The target is a bacterial bifunctional deaminase-reductase C-terminal domain-containing protein.

Target sequence: MRKLILGLAITLDGYIEGPNGEFDWCFTDQDYGLNEFFTGIDAIFIGRKSYEVAQQYAENHPDEVIPGMPALTEYVFSKTLRSVKSGAVLLSEDVMDEARRIKEQPGKDIWLFGGATLTEAMMKEGLVDELWLSVHPILLGGGRPLFGLSDERIPLTLLKTKSYSTGLVSLHYKVNKKED

Starting minibinder sequence: GDDDDDDARRRVRSFIREIKKGFKSPFAFRLFQFYFPDLFAAASSPSSPADVDKKIAAARRFFDVVKDQ

Here is the predicted structure of the unmutated complex.
């Protein structure tokens, strides 16, 4: 079964962006394990807004090959899009059942890109298998939290950690299911 | 030699800092990181000047399209 992995930058106090979308606090001086992460995935779960940004670029540069870009299947979650580019898959109905079906297929793991709405829905449905969090050494004090209110506590198992001289700590957790 | 590799890394780091300030959305910047992982690797690894120039040019084209998102 393929793992659905939520991988993103987060502040120590749990925000993924500031109140006005601020992300100036994200370190960019090195890759922080991003290339290694990309070797393990062959698919992305992405929302409409992020898909449209990527599509706008592709339409303006149809013949361009981006060096080092991972080859992966895009699964686009949208009730408002009517179609997606060749090679992508539009998911608009029964999306949680479709997500489960995709996870049962053979393949590498799946990157849950987001946005925030898709991420929250996948977490609520118990579909997220792993968290890969790049925890930045900052208390942001406000913004968009990654983890909202939940009806239940969700226990985690530490899989891997790595600290950097910048103070960034990479945390990789398994999300334990209720039957575990 | 080694000085050329250090100069290339510094150019990459400077470019990334410049570009990051220009993005309005963390989602657009995350797509940028996803589309150009070799650029971010070049910020901390040796790369030829010609390879760095190609990576920067492609990344700037992406930024010009999506910077207002």
């Amino acid at each position: 079964m393929r793992k659905l992995i939520l991988g993103l930058a987060i502040t120590l106090d749990g925000y993924i962006e500031g109140p006005n979308g601020e992300f100036d606090w994200c370190f960019t001086d090195q890759d922080y394990g991003l290339n290694e992460f990309f070797t393990g995935i062959d698919a992305i779960f992405i929302g409409r807004k992020s898909y449209e940004v990527a599509q706008q670029y592709a339409e303006n540069h149809p013949d361009e090959v981006i060096p080092g870009m991972p080859a992966l299947t895009e699964y686009v979650f949208s009730k408002t899009l009517r179609s997606v580019k060749s090679g992508a898959v539009l998911l608009s109905e029964d999306v949680m059942d479709e997500a489960r079906r995709i996870k049962e297929q053979p393949g590498k793991d799946i990157w849950l890109f987001g946005g925030a709405t898709l991420t929250e829905a996948m977490m609520k449905e118990g579909l997220v298998d792993e968290l890969w969090l790049s925890v930045h050494p900052i208390l942001l004090g406000g913004g968009r939290p990654l983890f909202g209110l939940s009806d239940e506590r969700i226990p985690l198992t530490l899989l891997k950690t790595k600290s950097y001289s910048t103070g960034l700590v990479s945390l990789h957790y398994k999300v334990n299911k209720k039957e575990d | 030699g080694d000085d050329d590799d250090d100069d290339a890394r510094r150019r990459v780091r400077s470019f990334i800092r410049e570009i990051k300030k220009g993005f309005k959305s963390p989602f657009a910047f995350r797509l940028f990181q996803f589309y150009f992982p070799d650029l971010f690797a070049a910020a901390s690894s040796p790369s030829s000047p010609a390879d760095v120039d190609k990576k920067i040019a492609a990344a700037r084209r992406f930024f010009d399209v999506v910077k207002d998102q």

All structures and outcomes described here are computational predictions, and none has been tested by experiment.

## Variant F36T

F36T is predicted to be deleterious. In the starting design, binder Phe36 lies in the loop between helices 2 and 3 and rests against target Ile66. With threonine there, the complex cannot be modelled with confidence. A small, polar side chain may cover isoleucine poorly, but this explanation is tentative without a reliable structure.

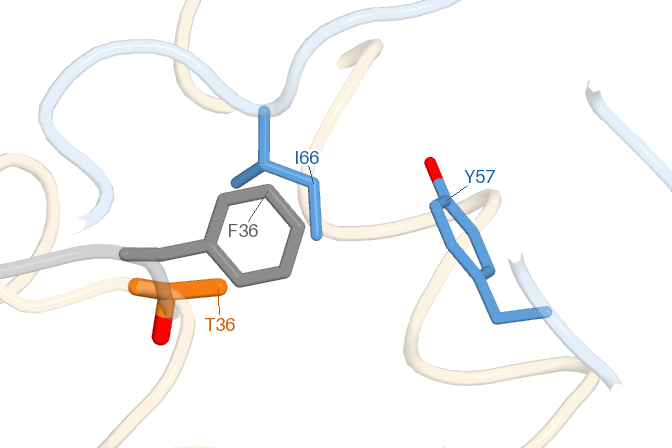
F36T near target Tyr57 and Ile66, with the old side chain in gray, the new one in orange and target residues in blue. Only one of the repeated predictions is pictured each time, with dashes for its possible hydrogen bonds; the text counts only contacts that most of the models share.

## Variant P26R

With P26R, the modelled interface improves. Pro26, in binder helix 2, touches target Glu17, Gly21 and Phe23. Arginine keeps the Phe23 contact, reaches target Ile16 and forms a salt bridge with Glu17. Elsewhere, binder Arg30 gains a hydrogen bond to the backbone of target Gly7, while binder Tyr35 loses target Ala54. A long, positive side chain plausibly suits this mix of nonpolar and acidic neighbours. The variant becomes the parent sequence.

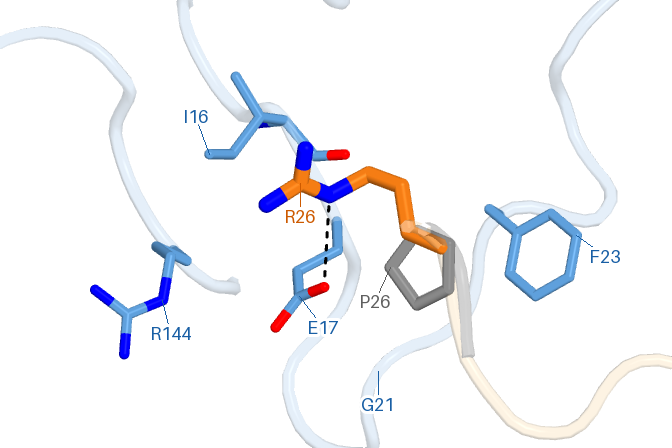
P26R with target Ile16, Glu17, Gly21, Phe23 and Arg144.

## Variant F34Y

The predicted effect of F34Y is positive. Phe34, in binder helix 2, sits among target Phe38, Met69, Pro70, Leu72 and Trp111. Tyrosine exchanges Phe38 for Ile44, keeps the rest and hydrogen-bonds to target Glu74. The benefit probably comes from preserving the ring in a hydrophobic pocket while offering a hydroxyl to the carboxylate. Binder Tyr35 also regains target Ala54, and binder Pro37 meets target Leu34. F34Y is carried forward alongside P26R.

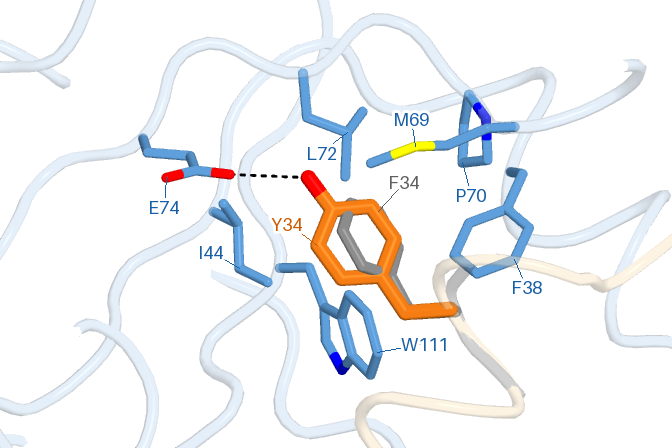
F34Y among target Phe38, Ile44, Met69, Pro70, Leu72, Glu74 and Trp111.

## Variant K20R

Predicted affinity falls sharply with K20R. Lys20, in binder helix 1, lies against target Phe23, Asp24 and Thr28 and hydrogen-bonds to the backbone of Asp24 and Cys26. Arginine keeps the packing but bonds to the Phe23 backbone instead, and binder Pro37 loses its backbone hydrogen bond to target Asn35. Since the charge is unchanged, the broad guanidinium group may simply fit this target loop poorly. Lys20 is retained.

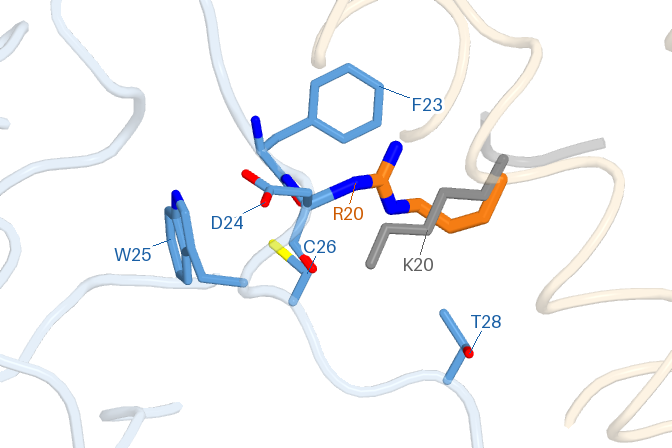
K20R beside target Phe23, Asp24, Trp25, Cys26 and Thr28.

## Variant Y35Q

Y35Q is predicted to be strongly deleterious. Tyr35, in binder helix 2, spans target Ala54, Tyr57, Ile66 and Met69, whereas glutamine reaches only Met69. The adjacent binder Tyr34 also loses target Pro70. A flexible, polar side chain appears unable to replace the ring across this largely nonpolar patch, and the mutation is discarded.

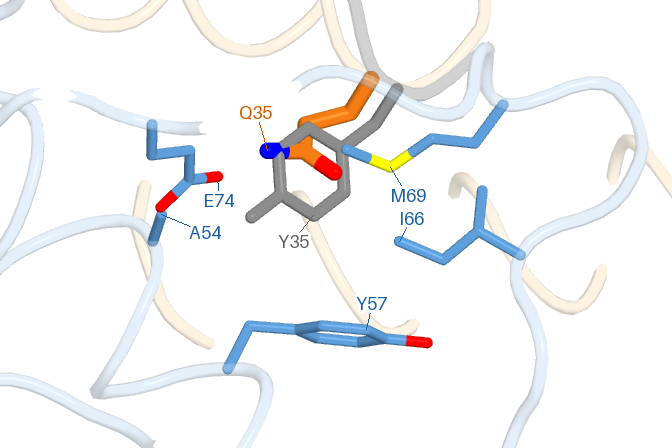
Y35Q with target Ala54, Tyr57, Ile66, Met69 and Glu74.

## Variant R26Y/V65A

When R26Y and V65A are combined, the modelled interface deteriorates greatly. In this model of the parent sequence, binder Arg26 touches target Ile16 and Phe23 and hydrogen-bonds to the backbone of Ala9 and Ile16. Val65, in binder helix 4, contacts target Gln56, Tyr57 and Asn60. The variant yields no reliable binding arrangement. Losing the arginine's polar contacts or the valine's bulk could be responsible, but the effects cannot be separated. Neither mutation is kept.

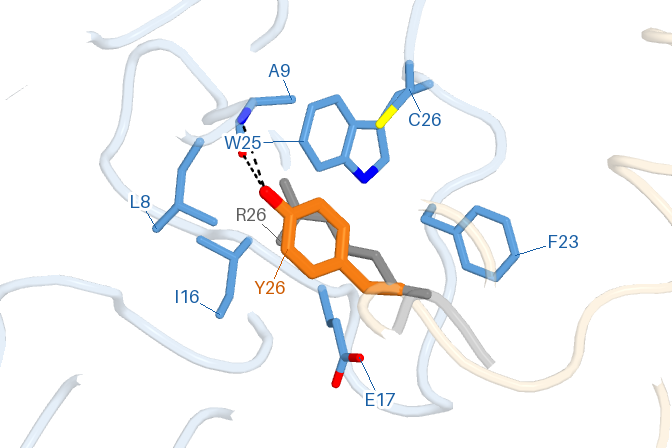
R26Y near target Leu8, Ala9, Ile16, Glu17 and Phe23.

## Variant Y35W

Y35W has a negative predicted effect. Tryptophan touches the same target residues as tyrosine (Ala54, Tyr57, Ile66 and Met69), and binder Asp38 gains a contact with target Gly68. However, binder Tyr34 loses its hydrogen bond to target Glu74, and binder Pro37 separates from target Leu34. The larger ring may displace its neighbours, which suggests that size matters here as well as aromatic character. Tyr35 stays.

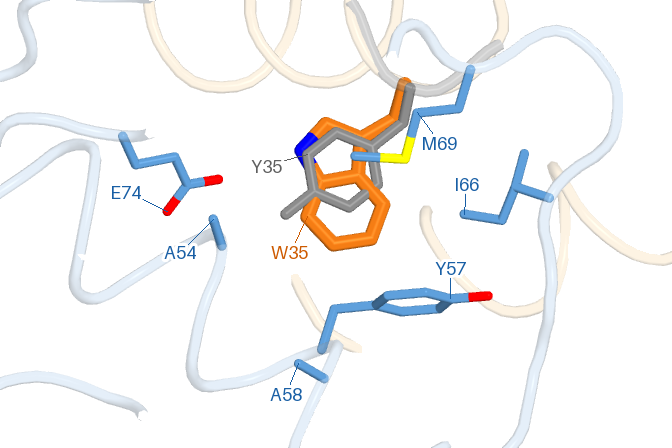
Y35W with target Ala54, Tyr57, Ala58, Ile66, Met69 and Glu74.

## Variant F36H

F36H lowers predicted affinity. Histidine preserves this binder loop's contact with target Ile66, but binder Tyr34 no longer bonds to target Glu74. Binder Pro37 gains target Met69 while losing Leu34 and its backbone hydrogen bond to Asn35. Together with F36T, this suggests that a large, nonpolar side chain at position 36 helps seat the surrounding residues. The parent sequence keeps Phe36.

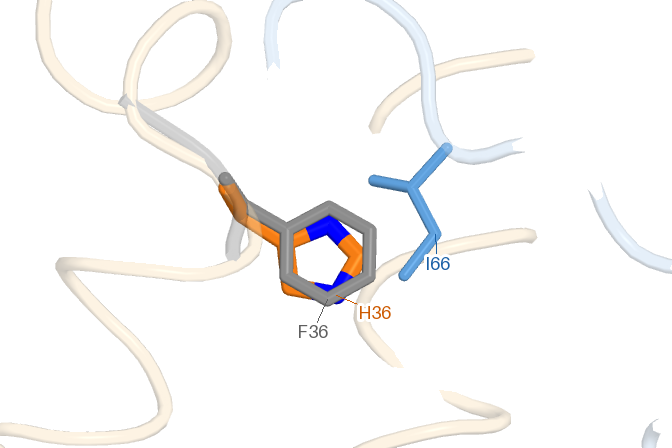
F36H next to target Ile66.

## Variant D51E/K55L

The modelled interface improves with D51E and K55L, both in binder helix 4. Position 51 makes no persistent target contact as either aspartate or glutamate. Lys55 makes none either, but leucine meets target Pro67. Binder Asp38 gains a hydrogen bond to target Asn35 as binder Pro37 loses its own, and binder Tyr35 loses target Ala54. The nonpolar pairing of leucine and proline is a plausible cause, although neither mutation is tested alone. Both enter the parent sequence.

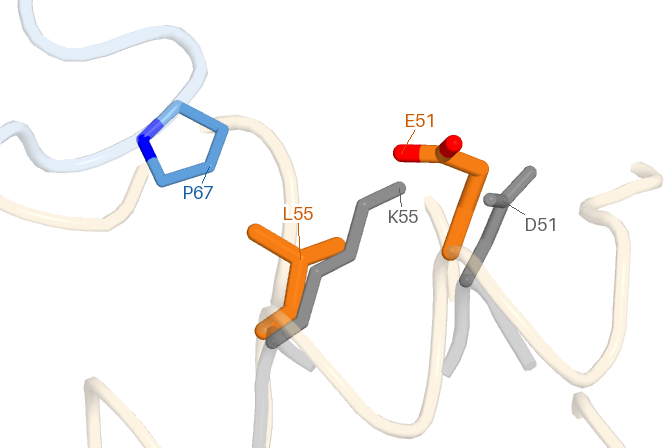
K55L and D51E, shown with target Pro67.

## Variant K20Q

K20Q is predicted to be neutral. Glutamine keeps lysine's contact with target Phe23 and its hydrogen bond to the Cys26 backbone, while the bond to the Asp24 backbone moves to that of Phe23. Packing with target Asp24 and Thr28 is lost, as is the contact of binder Ala41 with target Asp31. Positive charge thus seems dispensable. What lysine and glutamine share, and arginine lacks, is the Cys26 bond. The mutation is not adopted.

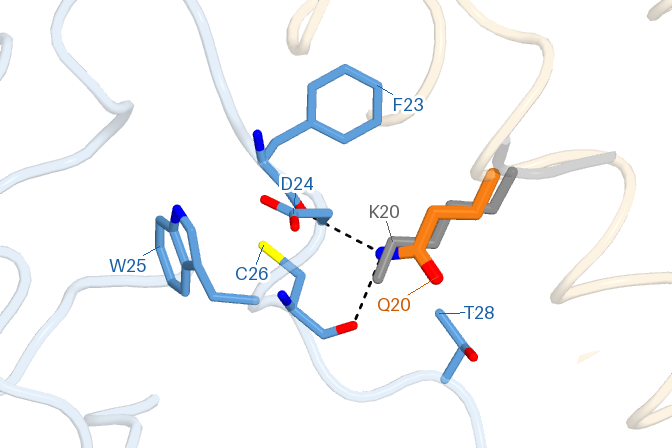
K20Q beside target Phe23, Asp24, Trp25, Cys26 and Thr28.

## Variant F23R/V66A

F23R together with V66A causes a large fall in predicted affinity. Binder Phe23, in the loop after helix 1, normally meets the target's own Phe23, and Val66 in binder helix 4 touches target Val53. No dependable model of the variant complex emerges. Each mutation removes a hydrophobic partner for the target, so either or both could be responsible. Both are discarded.

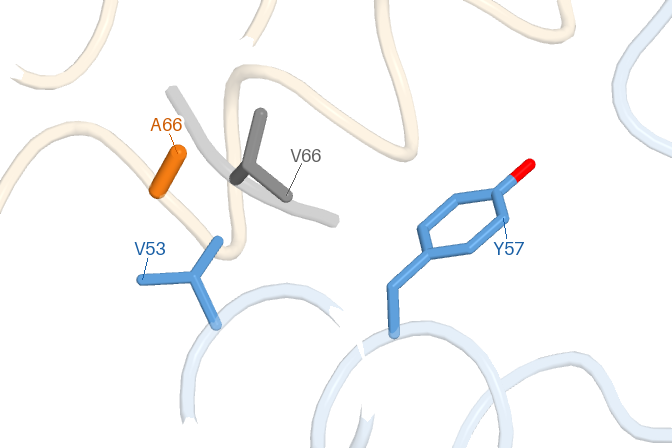
V66A near target Val53 and Tyr57.

## Variant V65E

V65E leaves predicted affinity essentially unchanged. Binder Val65 contacts target Gln56, Tyr57 and Asn60; glutamate gives up Gln56, reaches His61 and hydrogen-bonds to Asn60 and His61. Binder Tyr35 trades target Tyr57 for Ala54, while binder Lys20 and Arg61 lose target Thr28 and His61, respectively. The new polar bonds may only offset the lost packing. Val65 is retained.

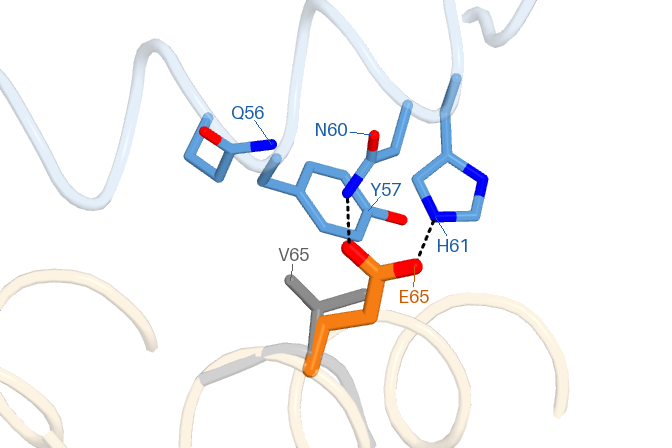
V65E with target Gln56, Tyr57, Asn60 and His61.

## Variant R13K

The predicted effect of R13K is negligible. Either side chain at this position in binder helix 1 only grazes target Asp29, although the variant loses a backbone hydrogen bond between binder Phe40 and target Asp31. Little change is expected when charge is conserved at the edge of an interface. The parent sequence stands.

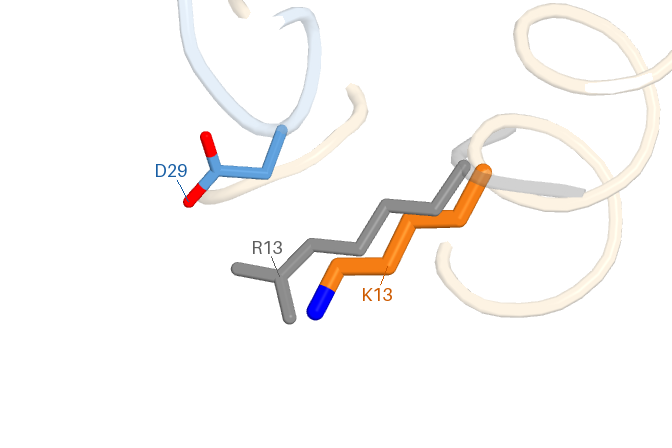
R13K near target Asp29.

## Variant P37I

With P37I, the modelled interface neither improves nor deteriorates. Pro37, in binder helix 3, touches target Leu34, Phe38, Gly68 and Pro70. Isoleucine keeps Leu34 and Pro70 and adds Asn35, while binder Tyr34 takes up Phe38. Binder Phe27 shifts from target Lys49, Ser50 and Val53 to Gly115. The site appears to accept either nonpolar residue, and proline is kept.

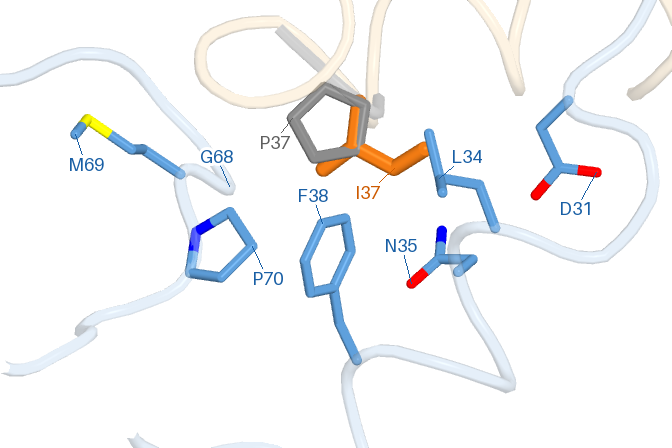
P37I among target Leu34, Asn35, Phe38, Gly68 and Pro70.

## Variant A43L/V65E

The combination of A43L and V65E is predicted to be neutral. In binder helix 3, Ala43 touches target Asp29, whereas leucine touches Gln30. Binder Glu65 again hydrogen-bonds to target Asn60 and His61 at the expense of valine's Gln56 contact. Binder Phe40 gains target Leu34 but loses Thr28 and its backbone bond to Asp31. Because V65E alone is also neutral, leucine seems to add little beside these polar target residues. Neither mutation is adopted.

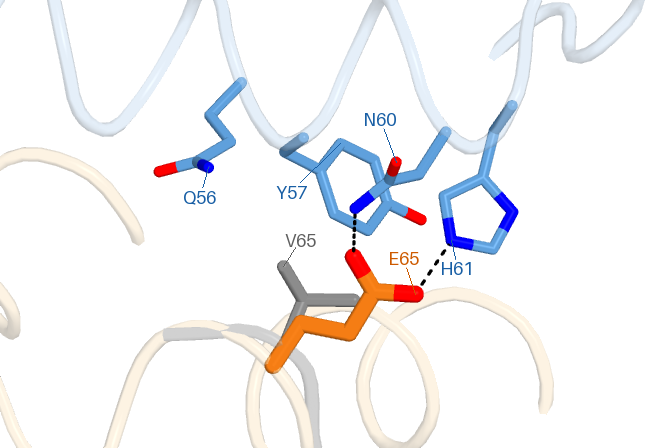
V65E with target Gln56, Tyr57, Asn60 and His61.

## Final design and target preferences

The best design carries P26R, F34Y, D51E and K55L. Its interface is modelled with confidence and is predicted to be far better than the starting one.

Final sequence: GDDDDDDARRRVRSFIREIKKGFKSRFAFRLFQYYFPDLFAAASSPSSPAEVDKLIAAARRFFDVVKDQ

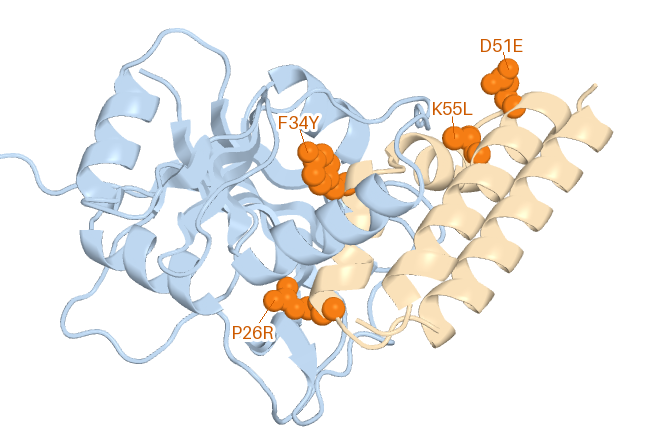
The final complex, with the target in pale blue, the binder in pale orange and side chains that differ from the start as orange spheres.

The predictions favor an aromatic core at binder positions 34 to 36. Tyr34 fills the pocket around target Leu72 and Trp111 and bonds to Glu74, Tyr35 covers target Tyr57, Ile66 and Met69, and Phe36 adds to the cover of Ile66. Binder Leu55 extends this nonpolar surface to target Pro67, though its benefit is seen only together with Glu51.

Around target Phe23, the models favor long hydrogen-bond donors. Arginine is preferred to proline at binder position 26, where it consistently touches target Ile16 and Phe23, although its Glu17 salt bridge is absent from the final model. Binder position 20 accepts lysine or glutamine, both of which reach the target Cys26 backbone. Binder Arg30 also bonds to the target backbone, but is never varied. Positions 13, 37, 43 and 65 tolerate some substitutions without predicted gain.

The predictions argue against arginine at binder position 20, glutamine or tryptophan at 35, and threonine or histidine at 36. They also disfavor the pairs R26Y/V65A and F23R/V66A, so binder Phe23 and Val66 are best left as hydrophobic partners for target Phe23 and Val53 until each is tested alone.